# Replacement notebook: an antibody Fv against a Roadblock/LAMTOR2 domain-containing protein

The target is a Roadblock/LAMTOR2 domain-containing protein from the Terrabacteria group.

Target sequence: MALRTLLQELILDDARAAAVGGMDGTLVEAVVKEGGVDLGRMAADLATLMKLGAFCARKLDGGDLDAVSVTMDRLALLVMALTPEHFVAVVLRAGGNVARARLAIKKRRSELVEQLT

Starting design, VH and VL: VH: EVQLQESGPSLVKPSQTLSLTCSVTGDSVSSKYWSWIRKFPGNKLEYMGYIYYTGYTSYHPSLKSRISITRDTSKNQYYLQLNSVTTEDTATYYCASSYLDVWGAGTTVTVSS VL: DIVLTQSPATLSVTPGDSVSLSCRASQSILFDLHWYQQKSHESPRLLIKYIDLLQSGIPSRFSGSGSGTDFTLSINSVETEDFGMYFCQQNFNGRVTFGGGTKLEIK

Backbone model:
């Protein structure tokens, strides 16, 4: 299944955008629902967020970073590690179900990783 | 306590395939990621690549056409295969844990006729 | 690729001297800079993680400093067991690179 199609499956009712990016700040693929946020323009910023999260996890002896979520007045952002070099991000509407989005990504993790090789 | 140990031949002929084994104790190759590094004569270190717990691999760009890293979770081992070796592949080869905080003792491989 | 440039290539010192080894990154790597020691016929040993976190079992005469692109490993009062190679290493974007090393030798 193509990477774009897998990302489209993450666009649930409360999801507005999804993307896969590299820890090097590159964009691999992005999809956006009508009127949604352009995560492609934020690929480098999302990579920086994940690097800082990974740093905190290691400083706390918490092991590898799994996910970072950012809850905002109008949006929620979930970013999850896929490989040591890649992440997937999903933007949700205000009050969106971050736990459900996390499960949707976990269910598709193997297929997402296959598209990166 | 995590321990790693390399094993394999010390001499390989040019154009042959170099095959090395890393045996891991105190942790599982089914988790995290596991690395291969080599040190050339002259003390230059090169990160060769890793295998991630999902089976995903990532390799140094200069090696991508001839390197393979695999694992056997039942033996708790992971492996390096380097095809078409030349004398420039003469080095000490190390396996190492995810954060490169635990290294094996290293194994010196000479590529020579 | 992120290039780490270590200087000097060789540093000749007498036991008791205090020394500083430099590592410069080709771009900012924030905190993701680590230091290793390798003595003859041994595997590399991790000394310091994340610029300044001294690892268990490493003598307190070792310290690290720096940020962004410029990093320093300091050894206060070098002892005879400290002679050998020192490498810096980064993993800022998931692609590990090492510096070229500094040889610390007696003289």
């Amino acid at each position: 299944m193509a990477l774009r199609t897998l990302l489209q499956e993450l666009i649930l009712d409360d999801a507005r955008a999804a993307a896969v990016g590299g820890m090097d700040g590159t964009l691999v693929e992005a999809v956006v629902k009508e009127g949604g946020v352009d995560l492609g323009r934020m690929a480098a910023d999302l990579a920086t967020l994940m690097k800082l999260g990974a740093f905190c996890a290691r400083k706390l002896d918490g092991g590898d970073l799994d996910a970072v979520s950012v809850t905002m007045d109008r949006l929620a952002l979930l970013v999850m590690a896929l490989t040591p070099e890649h992440f997937v991000a999903v933007v949700l509407r205000a009050g969106g179900n971050v736990a459900r989005a996390r499960l949707a990504i976990k269910k598709r993790r193997s297929e997402l990783v296959e598209q990166l090789t | 306590e995590v321990q790693l140990q390399e094993s394999g031949p010390s001499l390989v002929k040019p154009s042959q395939t170099l095959s090395l084994t890393c045996s891991v104790t105190g942790d599982s190759v089914s988790s995290k990621y596991w690395s291969w590094i080599r040190k050339f004569p002259g003390n230059k270190l090169e990160y060769m690549g890793y295998i991630y717990y999902t089976g995903y691999t990532s390799y140094h760009p200069s090696l991508k056409s001839r390197i393979s890293i695999t694992r056997d979770t039942s033996k708790n081992q992971y492996y390096l295969q380097l095809n078409s070796v030349t004398t420039e592949d003469t080095a000490t080869y190390y396996c190492a844990s995810s954060y490169l905080d635990v290294w094996g003792a290293g194994t010196t491989v000479t590529v020579s006729s | 690729d992120i290039v780490l440039t270590q200087s000097p290539a060789t540093l000749s010192v007498t036991p008791g001297d205090s020394v500083s080894l430099s590592c410069r990154a080709s771009q900012s790597i924030l905190f993701d800079l680590h230091w290793y020691q390798q003595k003859s016929h041994e595997s590399p040993r991790l000394l310091i993680k994340y610029i300044d976190l001294l690892q268990s079992g490493i003598p307190s005469r070792f310290s690290g400093s720096g940020s962004g692109t410029d990093f320093t490993l300091s050894i206060n009062s070098v002892e005879t067991e400290d002679f050998g190679m020192y490498f810096c290493q980064q993993n800022f974007n998931g692609r590990v690179t090492f510096g070229g090393g500094t040889k610390l030798e007696i003289k």

Every structure and every binding outcome in this notebook was computed by a predictive model; none was measured at the bench. Residues are numbered sequentially along each chain, not by an antibody numbering scheme.

## Trial 1: VH Y50F

Y50 sits in CDR-H2 of the heavy chain. The replacement Y50F takes away the ring's hydroxyl and leaves the rest of the side chain alone. In the starting design the model could not settle on a placement for the antibody, so Y50 had no dependable contacts to lose.

There was no meaningful predicted change, and the starting design stayed the current lead. F50 had no trustworthy placement either. With neither version docked reliably, this comparison says little about what the hydroxyl is worth.

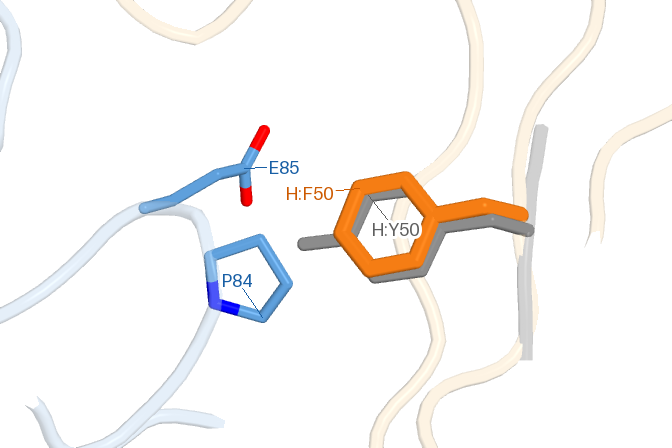
Close-up of VH Y50F, with the old side chain in gray, the new one in orange and target residues P84 and E85 in blue. Each close-up shows one of several predicted models, with close polar atoms joined by dashes; the discussion ignores those that don't recur across predictions.

## Trial 2: VL Y50L with VL L53Q

Both replacements fall in CDR-L2 of the light chain. Y50L exchanges an aromatic, partly polar side chain for a smaller, greasy one. L53Q does nearly the reverse, putting a polar amide where leucine had been. Neither original residue had a reliable contact, since the lead was still without a settled pose.

The model returned a large predicted gain, and the pair became the current lead. The antibody now had a confident placement. L50 lay against the target's F55, R58 and K59, while Q53 only grazed K59. Leucine probably suits this spot because it can rest on F55 and on the carbon-rich stretches of the two basic side chains. The replacements arrived together, so the gain cannot be assigned to either one, although L50 has much the larger contact.

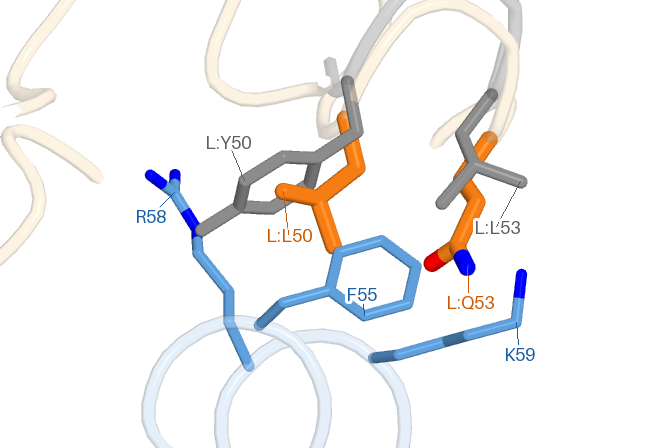
Close-up of VL Y50L and L53Q, with target residues F55, R58 and K59.

## Trial 3: VH Y56P

Y56, also in CDR-H2, rested against the target's T83, V113 and L116 in the current lead. The replacement Y56P puts a compact, rigid ring in place of a long aromatic side chain.

A predicted loss followed, and the lead was kept. P56 still touched T83 and V113 but no longer reached L116. Elsewhere in the loop, VH T54 picked up a contact with the target's R109, which evidently did not make up the difference. The likely reason is size: proline is too short to cover the surface that tyrosine covered.

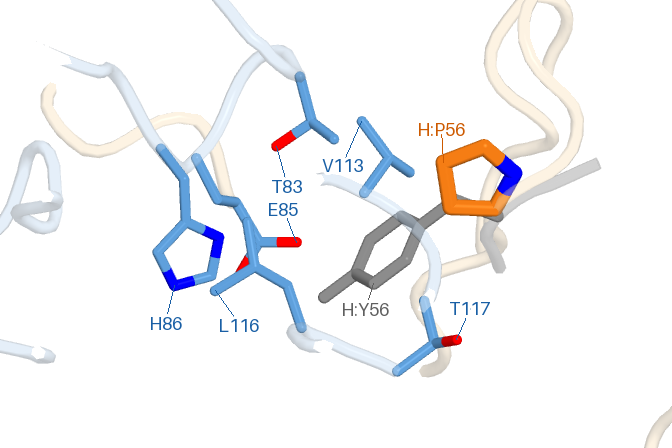
Close-up of VH Y56P, with target residues T83, E85, H86, V113, L116 and T117.

## Trial 4: VL L50Y with VL Q53H

This trial returned to the two CDR-L2 positions. L50Y restores the tyrosine of the starting design, and Q53H brings in a histidine not seen there before. In the lead, L50 lay against the target's F55, R58 and K59, and Q53 made only a marginal contact with K59.

The result was a large predicted loss, so L50 and Q53 stayed. The model no longer found a dependable placement, and neither new residue can be credited with a contact. Both designs with Y50 in the light chain and no other change near it but position 53 had now failed to dock confidently, which fits the idea that a bulkier, more polar side chain is less at home here than leucine. Since position 53 changed too, that remains an inference.

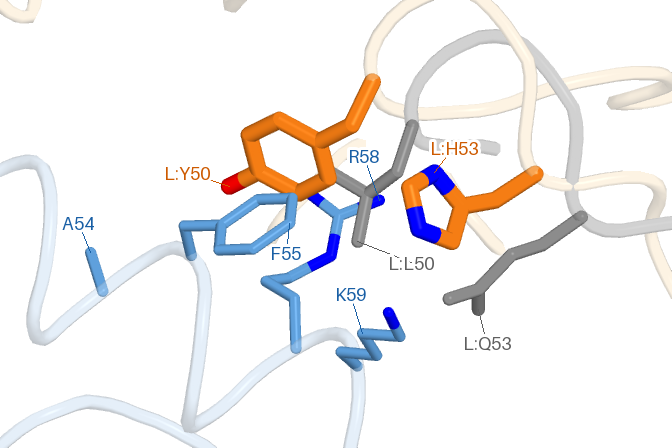
Close-up of VL L50Y and Q53H, with target residues A54, F55, R58 and K59.

## Trial 5: VH Y53N with VH D101S

Y53 in CDR-H2 made a slight contact with the target's R109. D101 in CDR-H3 formed a salt bridge with the target's R58. Y53N shortens the first side chain and removes its ring; D101S removes the negative charge from the second.

Together they brought a large predicted loss, and the lead did not change. No confident pose survived. Losing D101's charge opposite a basic arginine is a plausible cause, as it was the stronger of the two interactions, but the trial cannot separate the replacements.

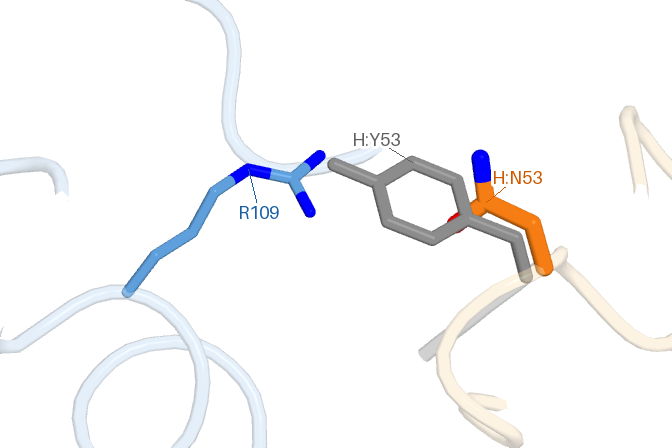
Close-up of VH Y53N, with target residue R109.

## Trial 6: VH Y50F

The replacement from the first trial was repeated, this time on a lead with a settled pose. Here Y50 lay against the target's P84 and E85 and also hydrogen-bonded to E85.

This time the change registered as a predicted loss, and Y50 was retained. F50 kept its contact with P84 and E85 but had no hydroxyl with which to hydrogen-bond. VH Y56 took up a hydrogen bond to E85 and a contact with the target's H86. On the light chain, N93 lost its contact with the target's M23, and R95 lost both its packing and its salt bridge with E85. The missing hydroxyl probably matters because E85 is charged and needs a polar partner, though the changes in the light chain may have contributed.

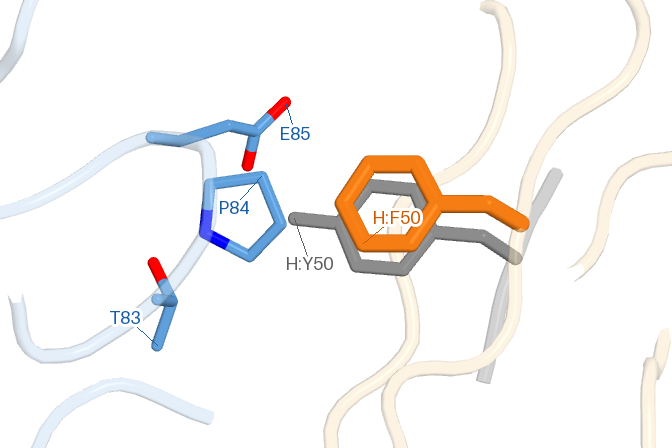
Close-up of VH Y50F on the docked lead, with target residues T83, P84 and E85.

## Trial 7: VL F92L

F92 belongs to CDR-L3 and rested against the target's K51. The replacement F92L trades the aromatic ring for a smaller, branched aliphatic side chain.

Predicted binding came out about level, so F92 stayed in the lead. L92 kept the same contact with K51. It appears that the carbon-rich part of the lysine can be covered by either side chain, and that an aromatic ring is not essential at this position.

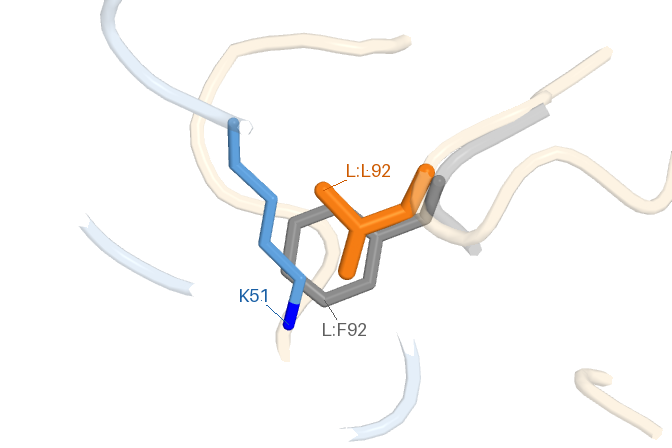
Close-up of VL F92L, with target residue K51.

## Trial 8: VH Y52S with VL F31W

Y52 in CDR-H2 covered the target's L82, T83 and P84. F31 in CDR-L1 lay against the target's F55. Y52S cuts a large aromatic side chain down to a small polar one, while F31W enlarges an aromatic that was already there.

The computed outcome was a large loss, and both original residues were kept. The model could no longer place the antibody with confidence. Removing the tyrosine strips away a broad contact, which makes it the likelier culprit, but the pair alone cannot show whether tryptophan also did harm.

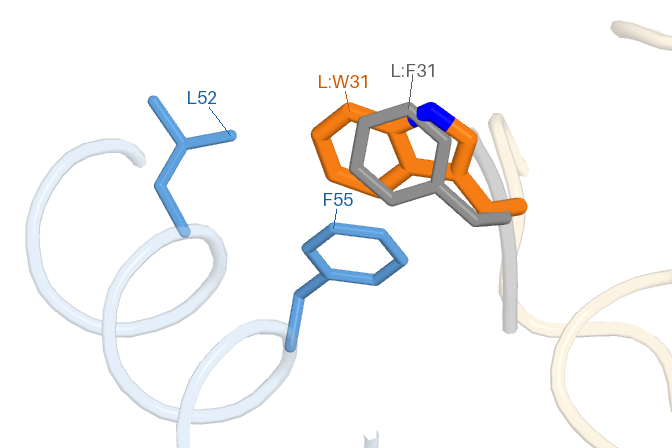
Close-up of VL F31W, the variant laid onto the earlier design's pose, with target residues L52 and F55.

## Trial 9: VH Y50L

Y50 came up again, with its packing against the target's P84 and E85 and its hydrogen bond to E85. Y50L removes both the aromatic ring and the hydroxyl.

This gave a predicted loss, and the current lead held. L50 touched only P84. Nearby, VH Y33 shifted its contact from P84 to the target's D64, and VH Y56 gained P84 and a hydrogen bond to E85 while giving up L116. As with phenylalanine, the replacement cannot hydrogen-bond to E85 through its side chain. Y56's new hydrogen bond did not rescue the prediction in either case.

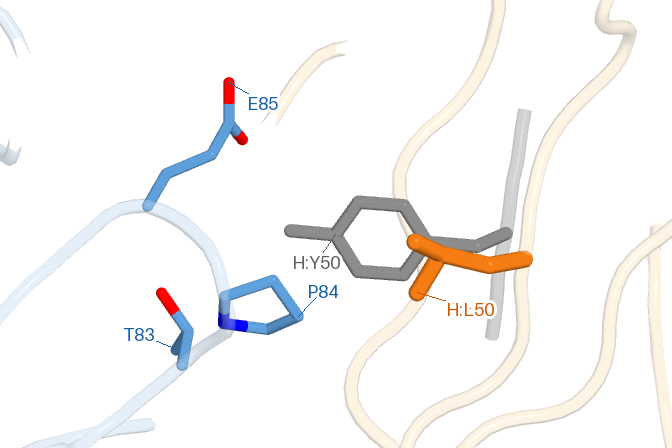
Close-up of VH Y50L, with target residues T83, P84 and E85.

## Trial 10: VL H34D

H34 in CDR-L1 packed against the target's R58 and hydrogen-bonded to it. H34D introduces a negative charge facing that arginine, at the price of the histidine ring.

Despite the opposite charges, the model gave a predicted loss, and H34 remained. D34 did form a salt bridge with R58, but its packing was gone. VH Y99, in CDR-H3, also lost its contact with the target's G63 and its hydrogen bond to the G63 backbone. A likely reading is that one added charge pair did not repay the contacts lost around it.

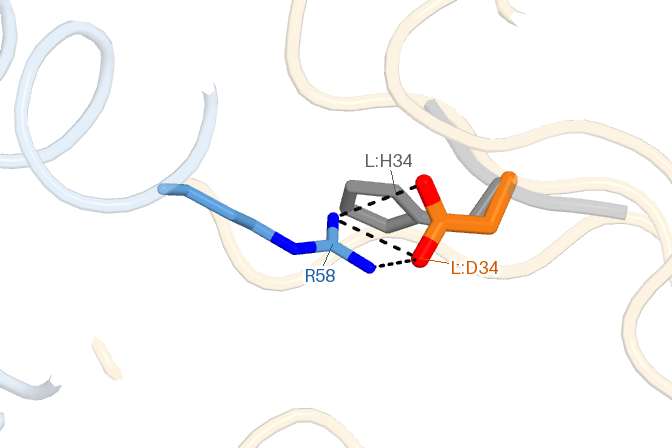
Close-up of VL H34D, with target residue R58.

## Trial 11: VH S58I

S58, near the end of CDR-H2, made a hydrogen bond to the target's E85. The replacement S58I puts a larger, wholly nonpolar side chain in its place.

It led to a large predicted loss, and the lead kept its serine. The confident placement disappeared, so I58 has no contacts to report. Isoleucine cannot offer E85 a side-chain hydrogen bond, and its greasy bulk is probably a poor neighbor for a charged residue.

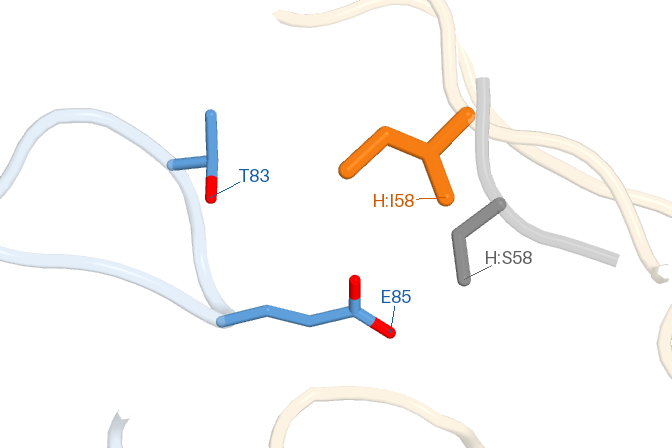
Close-up of VH S58I, with target residues T83 and E85.

## Trial 12: VL N93S

N93 in CDR-L3 lay against the target's M23 and D24 and hydrogen-bonded to K51. N93S keeps a polar side chain but shortens it.

The model registered a predicted loss, leaving N93 in the lead. S93 still touched M23 and D24, but the hydrogen bond to K51 was gone, and VH Y99 lost its contact with G63. Serine is probably too short to reach the lysine from here.

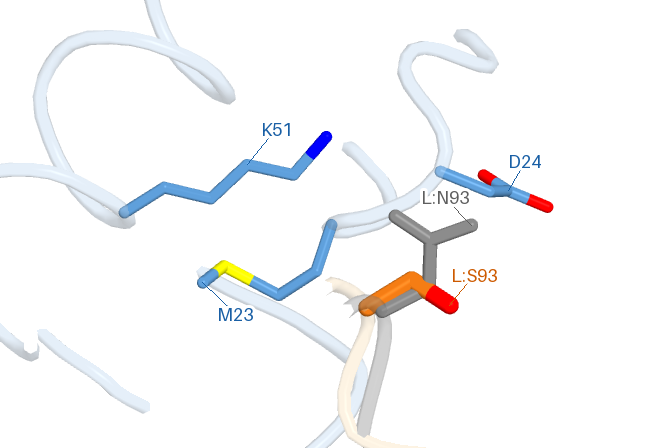
Close-up of VL N93S, with target residues M23, D24 and K51.

## Trial 13: VH Y56N

Y56 was next replaced by asparagine, a smaller and more polar residue. In the lead the tyrosine contacted the target's T83, V113 and L116.

Predicted binding dropped, and the lead was unchanged. The antibody was now modelled in a different pose, with N56 resting against the target's L27 and hydrogen-bonding to the backbone of V28. Asparagine lacks the large surface that tyrosine offered, which may be why the original arrangement was not held. Because the whole pose moved, the contacts cannot be compared one for one.

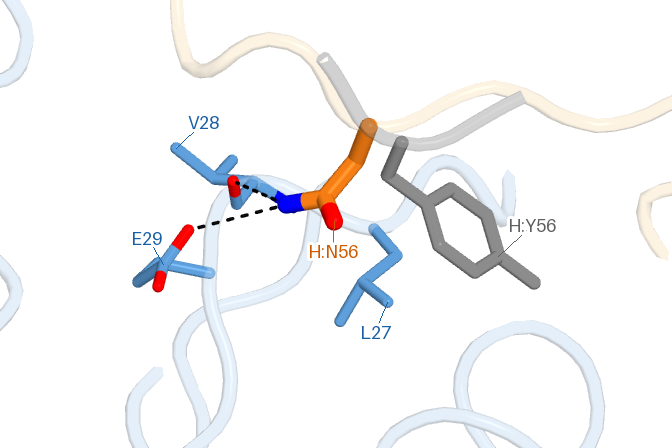
Close-up of VH Y56N, the old binder laid onto the new pose, with target residues L27, V28 and E29.

## Trial 14: VL K49L with VL N93S

K49 is a light-chain framework residue. It packed on the target's R58, hydrogen-bonded to the R58 backbone and formed a salt bridge with D61. N93 had its familiar contacts with M23 and D24 and its hydrogen bond to K51. K49L removes a positive charge, and N93S repeats the earlier shortening.

The pair produced a large predicted loss, and the lead stood. L49 still lay against R58 but had neither polar interaction, while S93 was left touching only D24. N93S alone had cost less, so K49L probably added to the damage, and the lost charge facing D61 is the plainest explanation. K49L was not tried by itself.

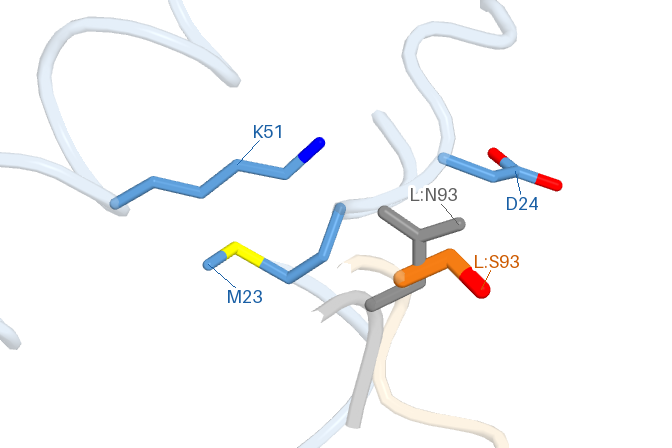
Close-up of VL N93S from the paired replacement, with target residues M23, D24 and K51.

## Trial 15: VH Y52S

Here Y52S was made without a partner. Y52 still covered the target's L82, T83 and P84 in the lead.

On its own, the replacement brought a large predicted loss, and the tyrosine was kept. Once more no reliable placement emerged. Y52S is therefore enough to undo the modelled complex, most likely because serine is too small to cover this surface. The effect of F31W remains unresolved.

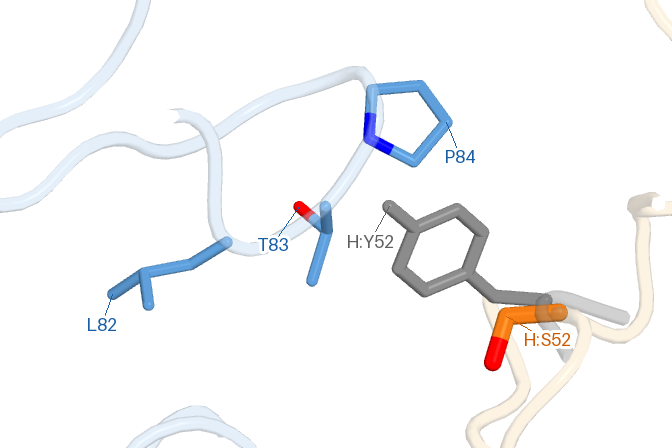
Close-up of VH Y52S, the variant laid onto the earlier design's pose, with target residues L82, T83 and P84.

## Trial 16: VL F92I

F92 still rested against the target's K51. F92I introduces another aliphatic side chain, the same size as leucine but branched differently.

The model reported a predicted gain, and I92 entered the current lead. I92 kept the contact with K51, and VL L30, in CDR-L1, now touched K51 as well. That extra contact may help. Size and greasiness do not explain why isoleucine did better than leucine, and the contacts of residue 92 itself look the same in both.

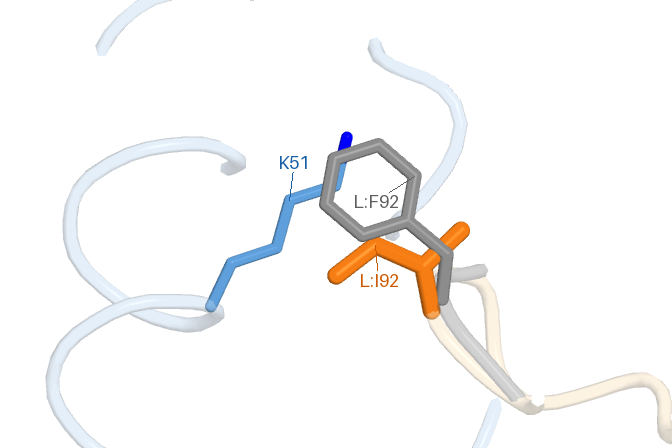
Close-up of VL F92I, with target residue K51.

## Trial 17: VL N93Y

With I92 in place, N93 still touched the target's M23 and D24 and hydrogen-bonded to K51. N93Y substitutes a much larger aromatic residue.

A predicted loss resulted, and asparagine stayed. Y93 packed against M23, D24 and K51 but did not hydrogen-bond to the lysine. Serine had lost that same bond, so the polar link to K51 seems to matter more here than added bulk.

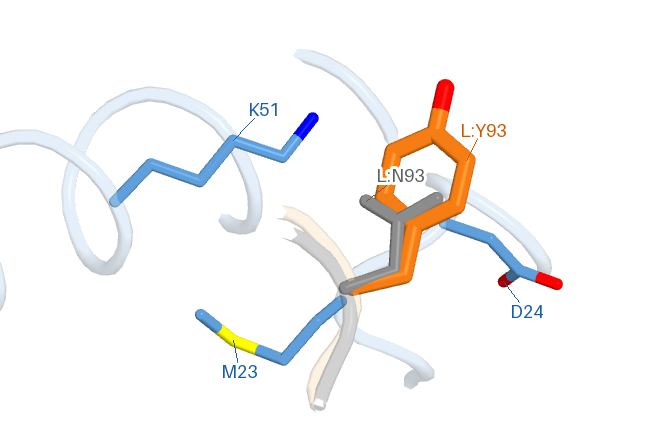
Close-up of VL N93Y, with target residues M23, D24 and K51.

## Trial 18: VH Y33R

Y33 in CDR-H1 lay against the target's P84. Y33R replaces the aromatic ring with a long, positively charged side chain.

This was a predicted gain, and R33 joined the lead. R33 still touched P84, while VH Y52 gave up its contact with L82. The listed contacts do not account for the improvement. A positive charge close to the acidic D64 and E85 could be favorable in a general way, but no salt bridge to either was modelled.

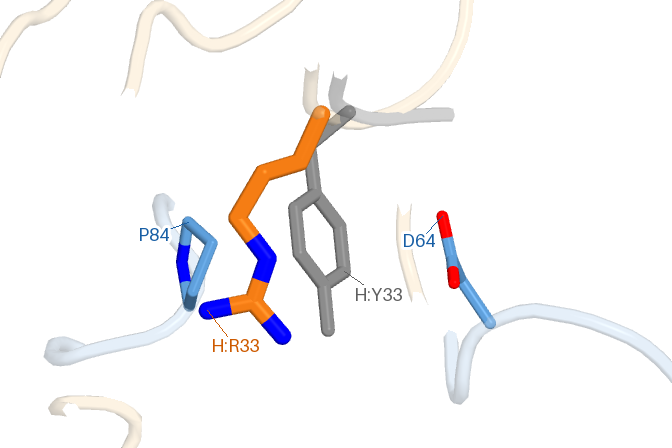
Close-up of VH Y33R, with target residues D64 and P84.

## The final design

The last lead is the best design overall. It carries Y33R in VH and Y50L, L53Q and F92I in VL. Compared with the starting design it shows a large predicted gain, and its modelled interface is confident.

Final design, VH and VL: VH: EVQLQESGPSLVKPSQTLSLTCSVTGDSVSSKRWSWIRKFPGNKLEYMGYIYYTGYTSYHPSLKSRISITRDTSKNQYYLQLNSVTTEDTATYYCASSYLDVWGAGTTVTVSS VL: DIVLTQSPATLSVTPGDSVSLSCRASQSILFDLHWYQQKSHESPRLLIKLIDQLQSGIPSRFSGSGSGTDFTLSINSVETEDFGMYFCQQNINGRVTFGGGTKLEIK

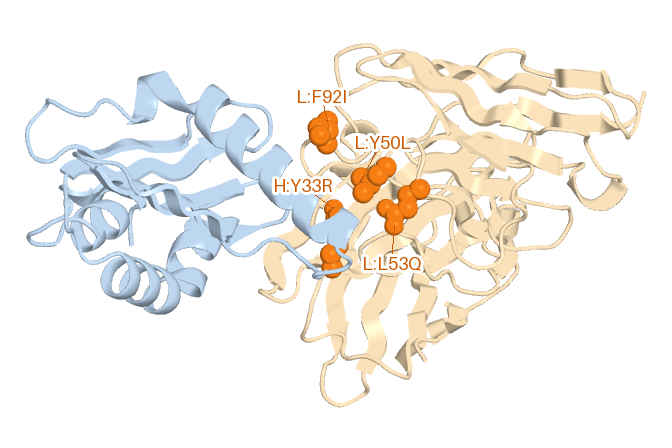
The whole final complex, with the target in pale blue, the binder in pale orange and the side chains that differ from the start as orange spheres.

## What this target wants from a binder

The predictions favor a heavy chain that covers the target's T83–E85 strip with tyrosines and keeps polar groups near E85. VH Y50 should retain both ring and hydroxyl, since phenylalanine and leucine each lost ground once the antibody was docked. VH Y52 needs to stay large, and serine there was enough to lose the pose. VH Y56 also favors a broad side chain, reaching T83 and V113; proline and asparagine both did worse. VH S58 suits a small polar residue beside E85, and bulky isoleucine should be avoided. At VH 33, arginine was preferred to tyrosine, for reasons the contacts leave open.

On the light chain, the predictions favor greasy side chains over the carbon-rich parts of the target's basic residues. Leucine at VL 50 covers F55, R58 and K59, and tyrosine there is best avoided, with the caution that position 53 always changed alongside it. At VL 92, isoleucine was preferred, while leucine and phenylalanine were about equal. VL N93 should keep its hydrogen bond to K51, which neither serine nor tyrosine preserved. VL H34 was better than aspartate against R58, so adding an opposite charge is no guarantee of improvement.

Some advice is less certain. Keeping VL K49 opposite D61 and VH D101 opposite R58 makes sense on charge, but each was replaced only together with another residue. The same doubt applies to VH Y53 near R109 and VL F31 near F55. VL R95, which forms a salt bridge with E85, and VH Y99, which contacts G63, were never replaced; their modelled contacts are a reason to keep them, not proof that they are needed.